Stepwise mutation of a minibinder against a malectin domain-containing protein

The target is a malectin domain-containing protein from Streblomastix strix.

Target sequence (possibly a single domain): MNKFIHSGTHDHTTIAFNPEIRKGVYRFEVTFQHATFDYSIGIADTTVQFAPGKEPENRLYHSKTVRYFRNGTFDHLTDNIVLGNATFNKDGMRVSAEVDMLKIPRKVTFFVDGVEQPNYVIGIPSAVRFWVHIDHPNSSFTVVNFQHLKKPLAKHPPGSRALEYGKEWRRF

Starting binder sequence: MKGELKFEVIINGKEFTVVAPYEPEPDPDDPNYALVAAKATIPVPDADDPDETTDYTFDIVSRIRLN

In silico complex, binder last:
């Protein structure tokens, strides 16, 4: 069992992963273990330096992150949240982000247990990092994939919704 | 006080153990906590060219309850 080390004394932990994604298609997939309270996955502009003890939607950098939260909601830029994507609120659920830099607009699409989620984000920065956040000291996560793909898996079928990076996501 | 963050990741189908040493700093806004910033880097062989490597770096922030 691969486990991140939240051994009872750390909380509000954010991990940003390099390499930065600048070209090609990349998949980043995690599972969470014993996760309670807040936990999430996302992308960030490469200029973001996450602050110790702060959540990833902190006002210092909320305009430069995209957050997919355990209850299925999206947020970016403002406190407005977008509904419609699946939850990942049970242990062992696989949540992944696919960043596609091959085509314009650049985009990120999310999957839960292999199922493409309808809300995705377009016009993402030309360089991004993946990140994970866990809140509770006993929570952990495992990175089960961080890999280059030859082509995107996302299909964006009818009913999918493209949310624009850098714009307020209102009326959702 | 010193510490170590240790975790496992799968990159290109291979498992790696990552160790990130840290030295916590007192939180200036809350005396009950210390702040952690840690970094680790591992070289990972490329999936399609084992003679090439890509450095994977992990920038980690968290906090520790002191009491």
């Amino acid at each position: 069992m691969n486990k991140f080390i939240h051994s009872g004394t750390h909380d509000h932990t954010t991990i940003a992963f390099n390499p930065e994604i600048r070209k090609g298609v990349y998949r980043f997939e995690v599972t969470f273990q014993h996760a309670t309270f807040d936990y999430s996955i996302g992308i960030a502009d490469t200029t973001v330096q996450f602050a110790p003890g702060k959540e990833p939607e902190n006002r210092l950098y909320h305009s430069k992150t995209v957050r997919y939260f355990r209850n299925g909601t999206f947020d970016h830029l403002t406190d407005n949240i977008v509904l419609g994507n699946a939850t990942f609120n049970k242990d062992g659920m696989r949540v992944s982000a696919e960043v596609d830099m091959l085509k314009i607009p650049r985009k990120v699409t999310f999957f839960v247990d292999g199922v493409e989620q309808p809300n995705y984000v377009i016009g993402i920065p030309s360089a991004v990092r993946f990140w994970v956040h866990i809140d509770h000291p006993n929570s952990s996560f495992t990175v089960v994939n961080f890999q280059h793909l030859k082509k995107p898996l996302a299909k964006h079928p009818p009913g999918s919704r493209a949310l624009e990076y850098g714009k307020e996501w209102r009326r959702f | 006080m010193k510490g170590e963050l240790k975790f496992e990741v799968i990159i290109n189908g291979k498992e790696f153990t990552v160790v990130a040493p840290y030295e916590p700093e007192p939180d200036p806004d809350d005396p009950n906590y210390a702040l952690v910033a840690a970094k680790a880097t591992i070289p990972v062989p490329d999936a399609d060219d084992p003679d090439e490597t890509t450095d994977y770096t992990f920038d980690i922030v968290s906090r520790i309850r002191l009491n």

All structures and effects on binding described here come from computation, and none has been measured.

The first step changes the binder's Y to F at position 56, in strand 4, where the tyrosine lies against target P19 and F146. Predicted binding is essentially unchanged, and the starting sequence remains the working design. Phenylalanine keeps the same contacts, suggesting that the hydroxyl adds little.

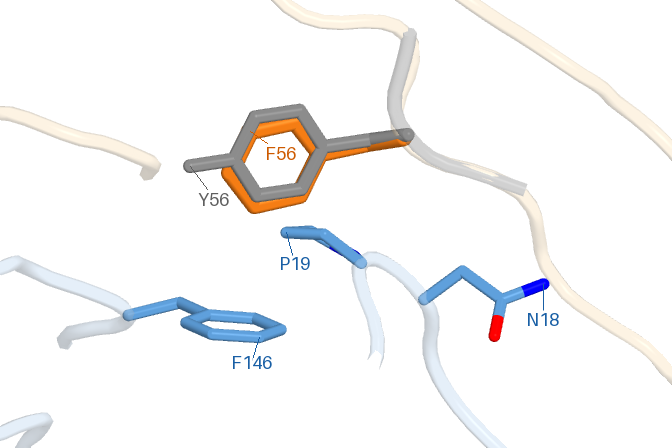
Y to F at position 56 near target N18, P19 and F146, with the old side chain gray, the new one orange and target residues blue. In every panel, a dashed line is a polar contact in that particular model; the description keeps to bonds found in a majority of the models.

Step 2 changes L to F at position 5, a strand 1 site touching target H10. The mutation is predicted to boost binding and is kept. The ring meets target F4 as well as H10, and binder E8 and N12 gain hydrogen bonds to the target backbone. A larger, aromatic side chain probably fills this space better.

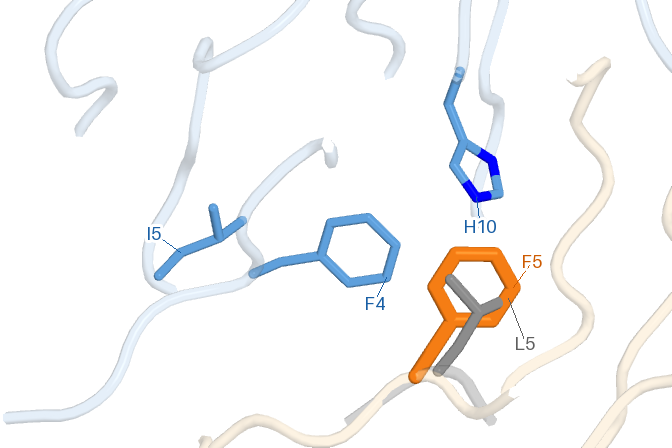
L to F at position 5, with target F4, I5 and H10.

Step 3 combines K to R at position 6 with V to A at position 9, both in strand 1. The lysine grazes target K3, and the valine rests on target V143. The pair gives a predicted gain and enters the working design. R6 remains peripheral, while A9 still contacts V143 and binder F7 newly reaches target F17, F141 and V143. A smaller residue at position 9 may let the strand settle closer, although neither mutation is isolated.

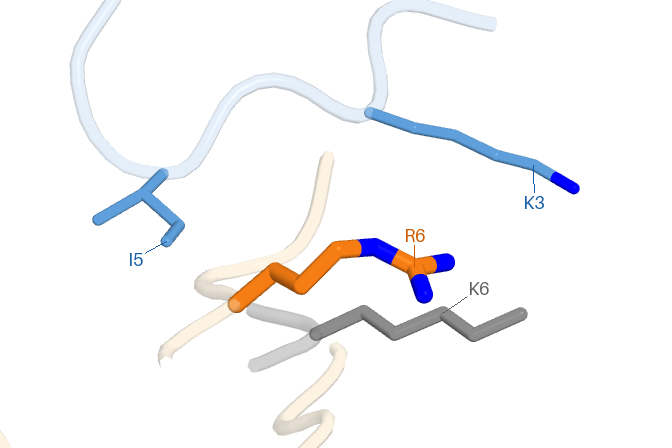
K to R at position 6, with target K3 and I5.

Step 4 changes E to F at position 4, where the glutamate only brushes target I5. The modelled interaction holds level, so glutamate stays. The ring skims target I5, H6 and S7, apparently finding little surface to bury.

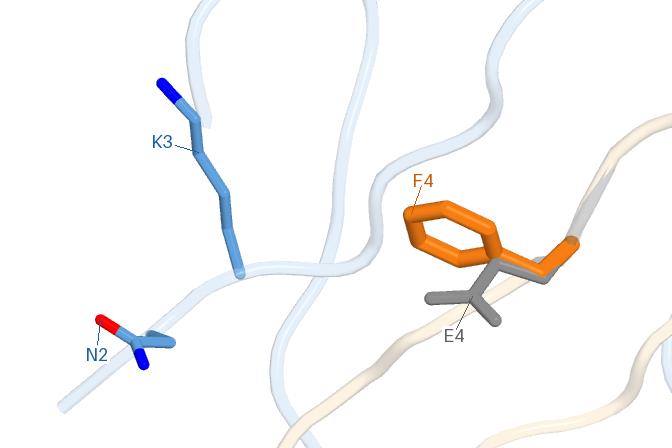
E to F at position 4, with target N2 and K3.

Step 5 pairs A to E at position 9 with R to H at position 63. The alanine contacts target V143, and the arginine, in strand 4, forms a salt bridge with target D11. The variant is predicted to bind much worse and is dropped. E9 leaves V143, and binder E8 loses its backbone hydrogen bond there. H63 bonds to the backbone of target D11 and H12 but lacks the salt bridge. A charge beside a hydrophobic patch and the loss of arginine could each contribute.

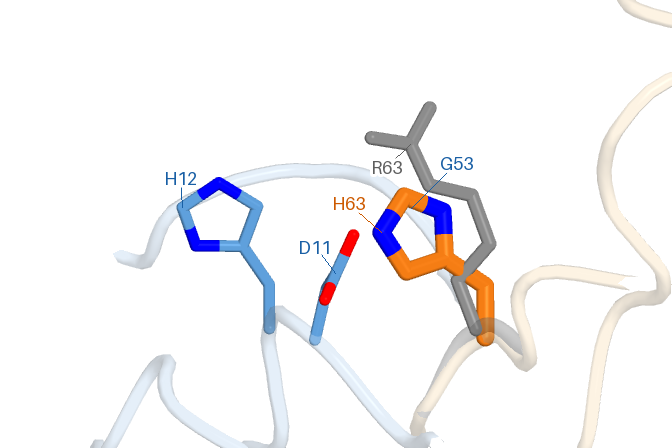
R to H at position 63, with target D11, H12 and G53.

Step 6 changes R to Y at position 6, which lightly touches target K3 and I5. Predicted binding stays about the same, and arginine is retained. Tyrosine lies against target K3 and F4, but this closer contact brings no evident benefit.

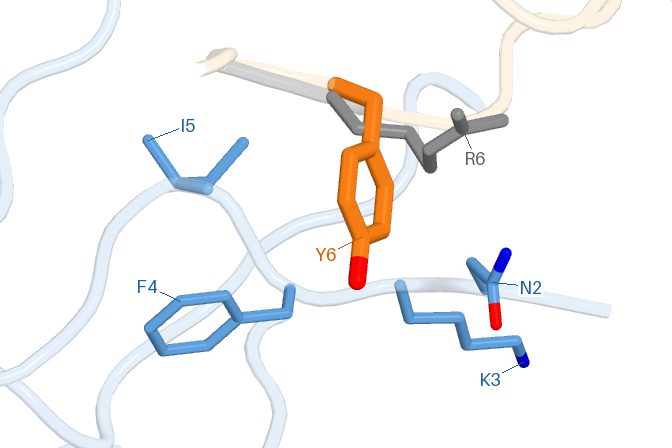
R to Y at position 6, with target N2, K3, F4 and I5.

Step 7 changes V to A at position 61. This strand 4 valine pairs with the backbone of target T14 and nestles against target F50, A51 and P52. A large predicted loss follows, so valine stays. Alanine keeps the backbone bond but misses A51, and binder F5 and Y22 lose contact with target H10. The valine's bulk probably helps seat this whole region.

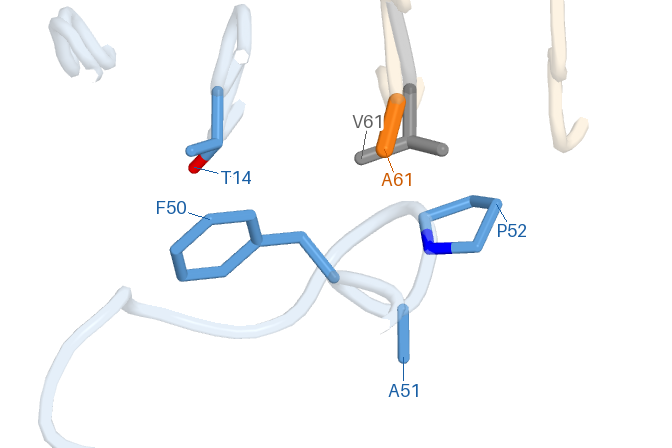
V to A at position 61, with target T14, F50, A51 and P52.

Step 8 combines L to W at position 35 with S to T at position 62. The leucine, in strand 3, touches target P52, and the serine hydrogen-bonds to target H10 and T13. The modelled interaction gets much weaker, and neither mutation is kept. W35 still meets P52, while T62 trades the H10 bond for one to the backbone of target H12. Strand 1 also loses contacts. Added bulk at either site may shift the binder.

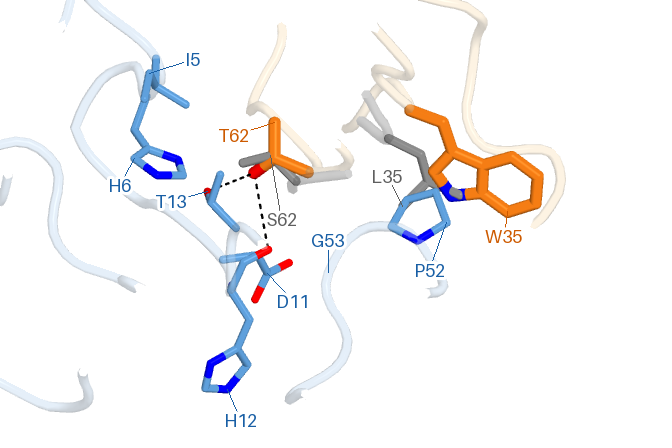
S to T at position 62 and L to W at position 35, with target residues including H12, T13 and P52.

Step 9 changes R to L at position 63 and I to P at position 64. The arginine engages target D11 and G53, and the isoleucine leans on target H10. Together the mutations are predicted to diminish binding sharply and are discarded. No reliable bound arrangement emerges. Leucine cannot form the salt bridge and proline may distort the strand, but their effects cannot be separated.

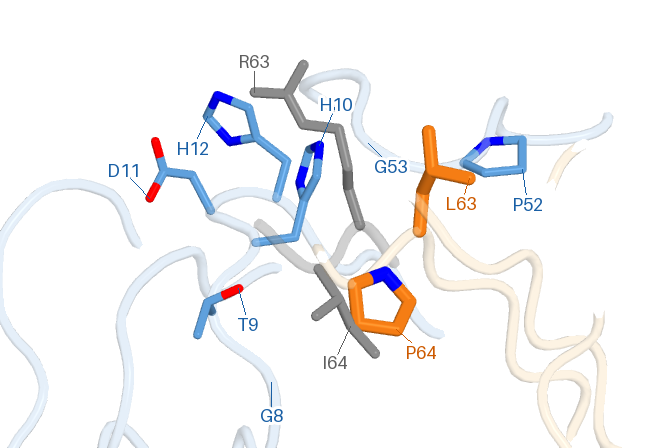
R to L at position 63 and I to P at position 64, with target residues including T9, H10, D11 and G53.

Step 10 pairs E to R at position 4, at the fringe of target I5, with R to L at position 63, the partner of target D11. The predicted loss is large, and the working design stands. The binder's placement is again uncertain. Every variant lacking R63 fares poorly, which points to its salt bridge, although each carries a second mutation.

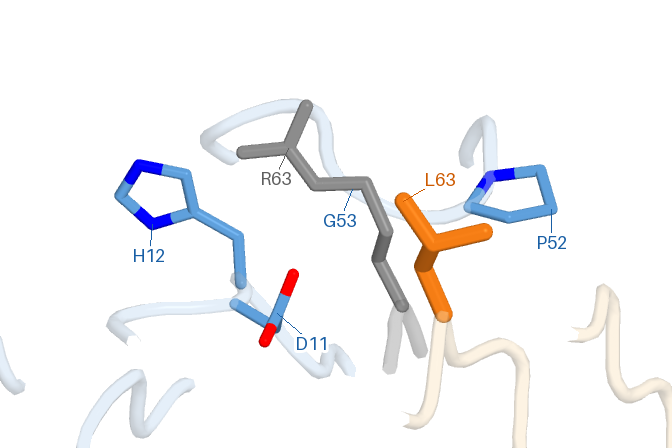
R to L at position 63, with target D11, H12, P52 and G53.

Step 11 changes I to L at position 11, where strand 1 meets target F146. This variant is predicted to bind worse and is set aside. Leucine still touches F146, while binder T57 loses a hydrogen bond to target N18. Isoleucine's beta-branched shape may suit the strand better, as the local contacts offer no explanation.

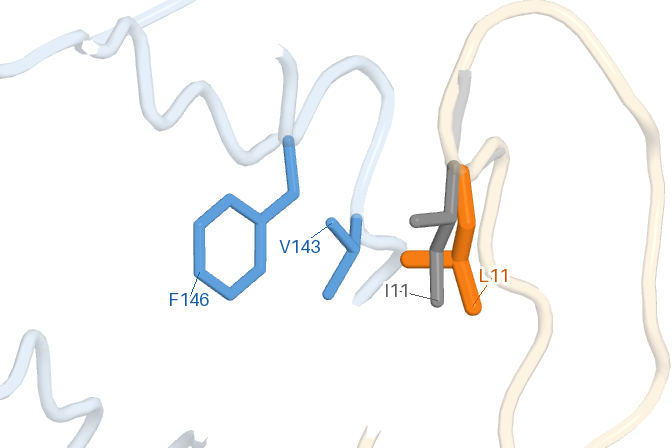
I to L at position 11, with target V143 and F146.

Step 12 changes F to N at position 7, whose ring sits among target I15, F17, F141 and V143. There is no clear predicted change, and phenylalanine stays. Asparagine contacts F141 and hydrogen-bonds to its backbone, while binder F58 picks up target I15 and V143. These adjustments may compensate for the missing ring.

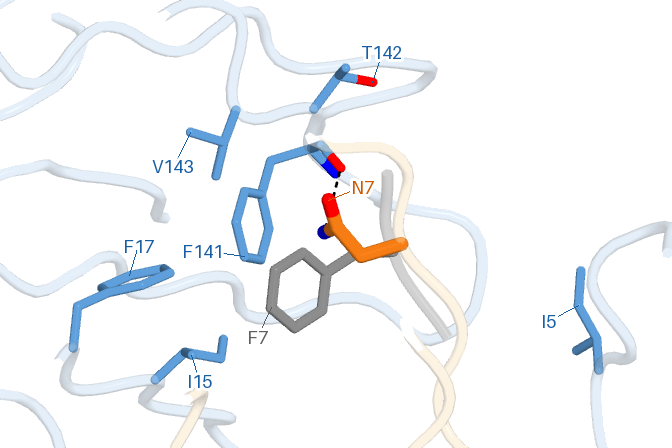
F to N at position 7, with target residues including I15, F17, F141 and V143.

Step 13 changes I to L at position 10. The isoleucine touches target V144 and makes backbone hydrogen bonds with target V143 and F146. The mutation is predicted to diminish binding greatly and is not adopted. Leucine loses the F146 bond, and binder E8 loses its bond to V143. Beta branching probably helps hold the extended shape needed for strand pairing.

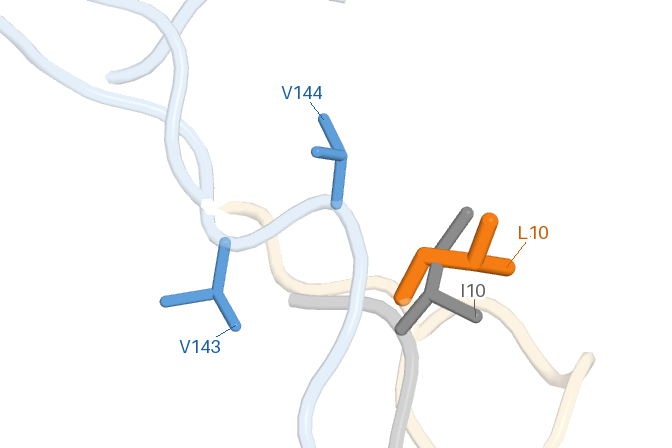
I to L at position 10, with target V143 and V144.

Step 14 changes A to L at position 9, which faces target V143. The modelled interaction becomes far weaker, so alanine remains. Leucine still touches V143, but binder F7 loses the contacts it gained in step 3. This supports the inference that bulk here holds strand 1 away from the target.

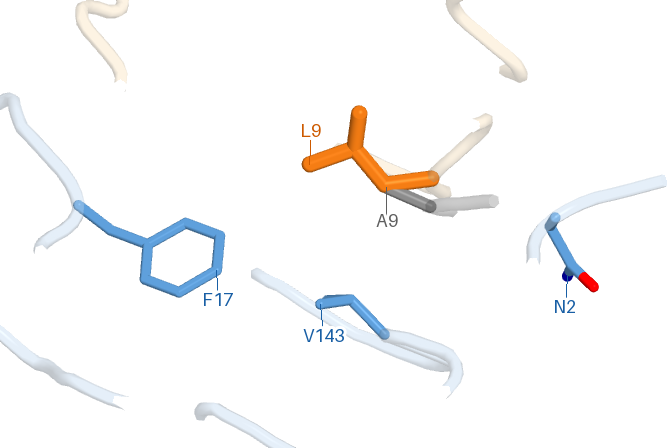
A to L at position 9, with target N2, F17 and V143.

Step 15 combines F to I at position 5 with S to A at position 62. Both original residues engage target H10 and T13, the serine through hydrogen bonds. The result is a large predicted loss, and both mutations are dropped. The isoleucine only grazes target I5, the alanine touches T13 without hydrogen bonding, and binder Y22 releases H10. Disruption around H10 is a likely cause, with each mutation's share unknown.

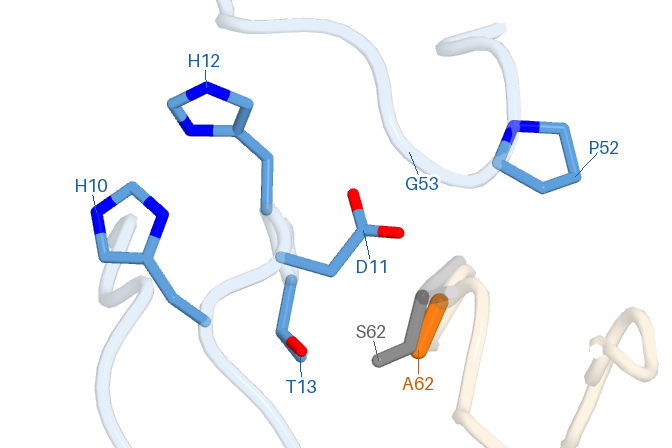
S to A at position 62, with target residues including H10, H12 and T13.

Step 16 changes I to E at position 10 and D to E at position 59. The isoleucine pairs with target V143 and F146, while the aspartate bonds to target A16 and N18 and forms a salt bridge with target R129. The variant is predicted to bind far worse and is discarded. E59 preserves those interactions, whereas E10 loses its backbone bonds. Position 10 is thus the likelier cause, consistent with step 13.

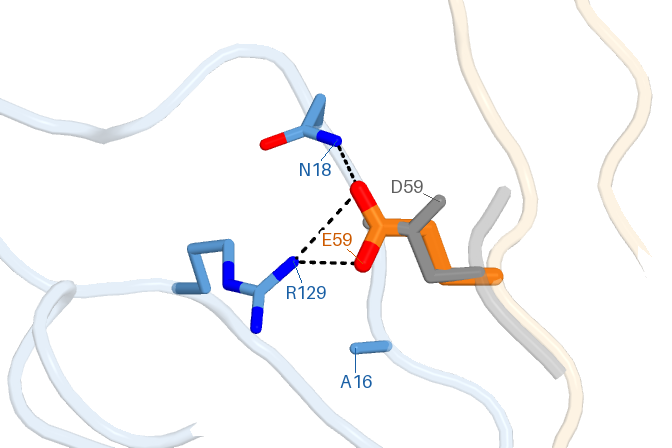
D to E at position 59, with target A16, N18 and R129.

Step 17 pairs E to H at position 8 with Y to D at position 33. The glutamate makes a backbone hydrogen bond with target V143, and the tyrosine, in strand 3, scarcely reaches target D11. Predicted binding is little altered, and the working design stands. H8 keeps the backbone bond and adds contact with target T142, while D33 has no lasting contact. Neither side chain appears decisive.

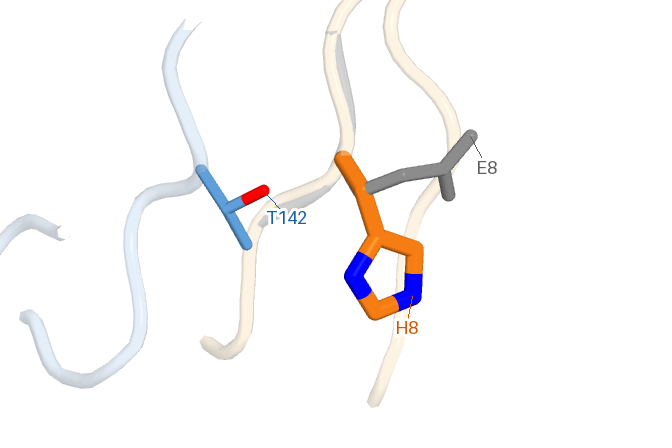
E to H at position 8, with target T142.

The best design overall is the one from step 3, carrying L to F at position 5, K to R at position 6 and V to A at position 9. It is predicted to bind far better than the start, with a confidently modelled interface.

Final binder sequence: MKGEFRFEAIINGKEFTVVAPYEPEPDPDDPNYALVAAKATIPVPDADDPDETTDYTFDIVSRIRLN

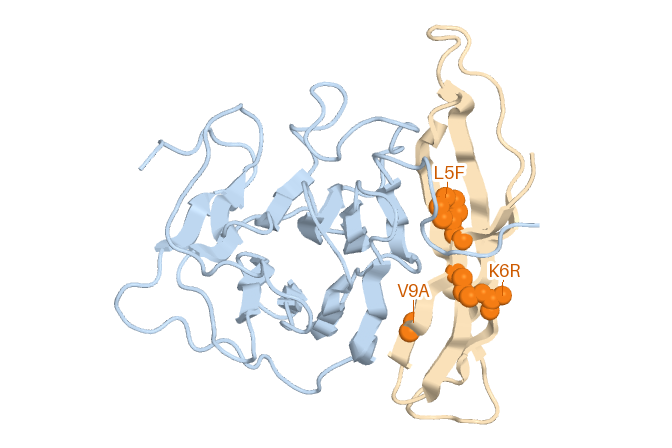
The final complex, with the target pale blue, the binder pale orange and side chains that differ from the start as orange spheres.

The predictions favor a binder that pairs backbone to backbone with the target, strand 1 along target V143 to F146 and strand 4 along target T9 to N18. In strand 1 they favor a small residue at position 9 and isoleucine at positions 10 and 11. Around target H10 and T13 they favor an aromatic ring at position 5, probably supported by hydrogen bonds from binder Y22 and S62. Position 61 needs valine's hydrophobic bulk against target F50 to P52, and paired mutations suggest keeping arginine at position 63 opposite target D11. Binder positions 4, 6, 7, 8, 33 and 56 each tolerate a substitution with little predicted effect. The changes to avoid are bulk, and probably charge, at position 9, replacing either isoleucine at positions 10 and 11, shrinking position 61 and, less certainly, disturbing the polar contacts of positions 62 and 63.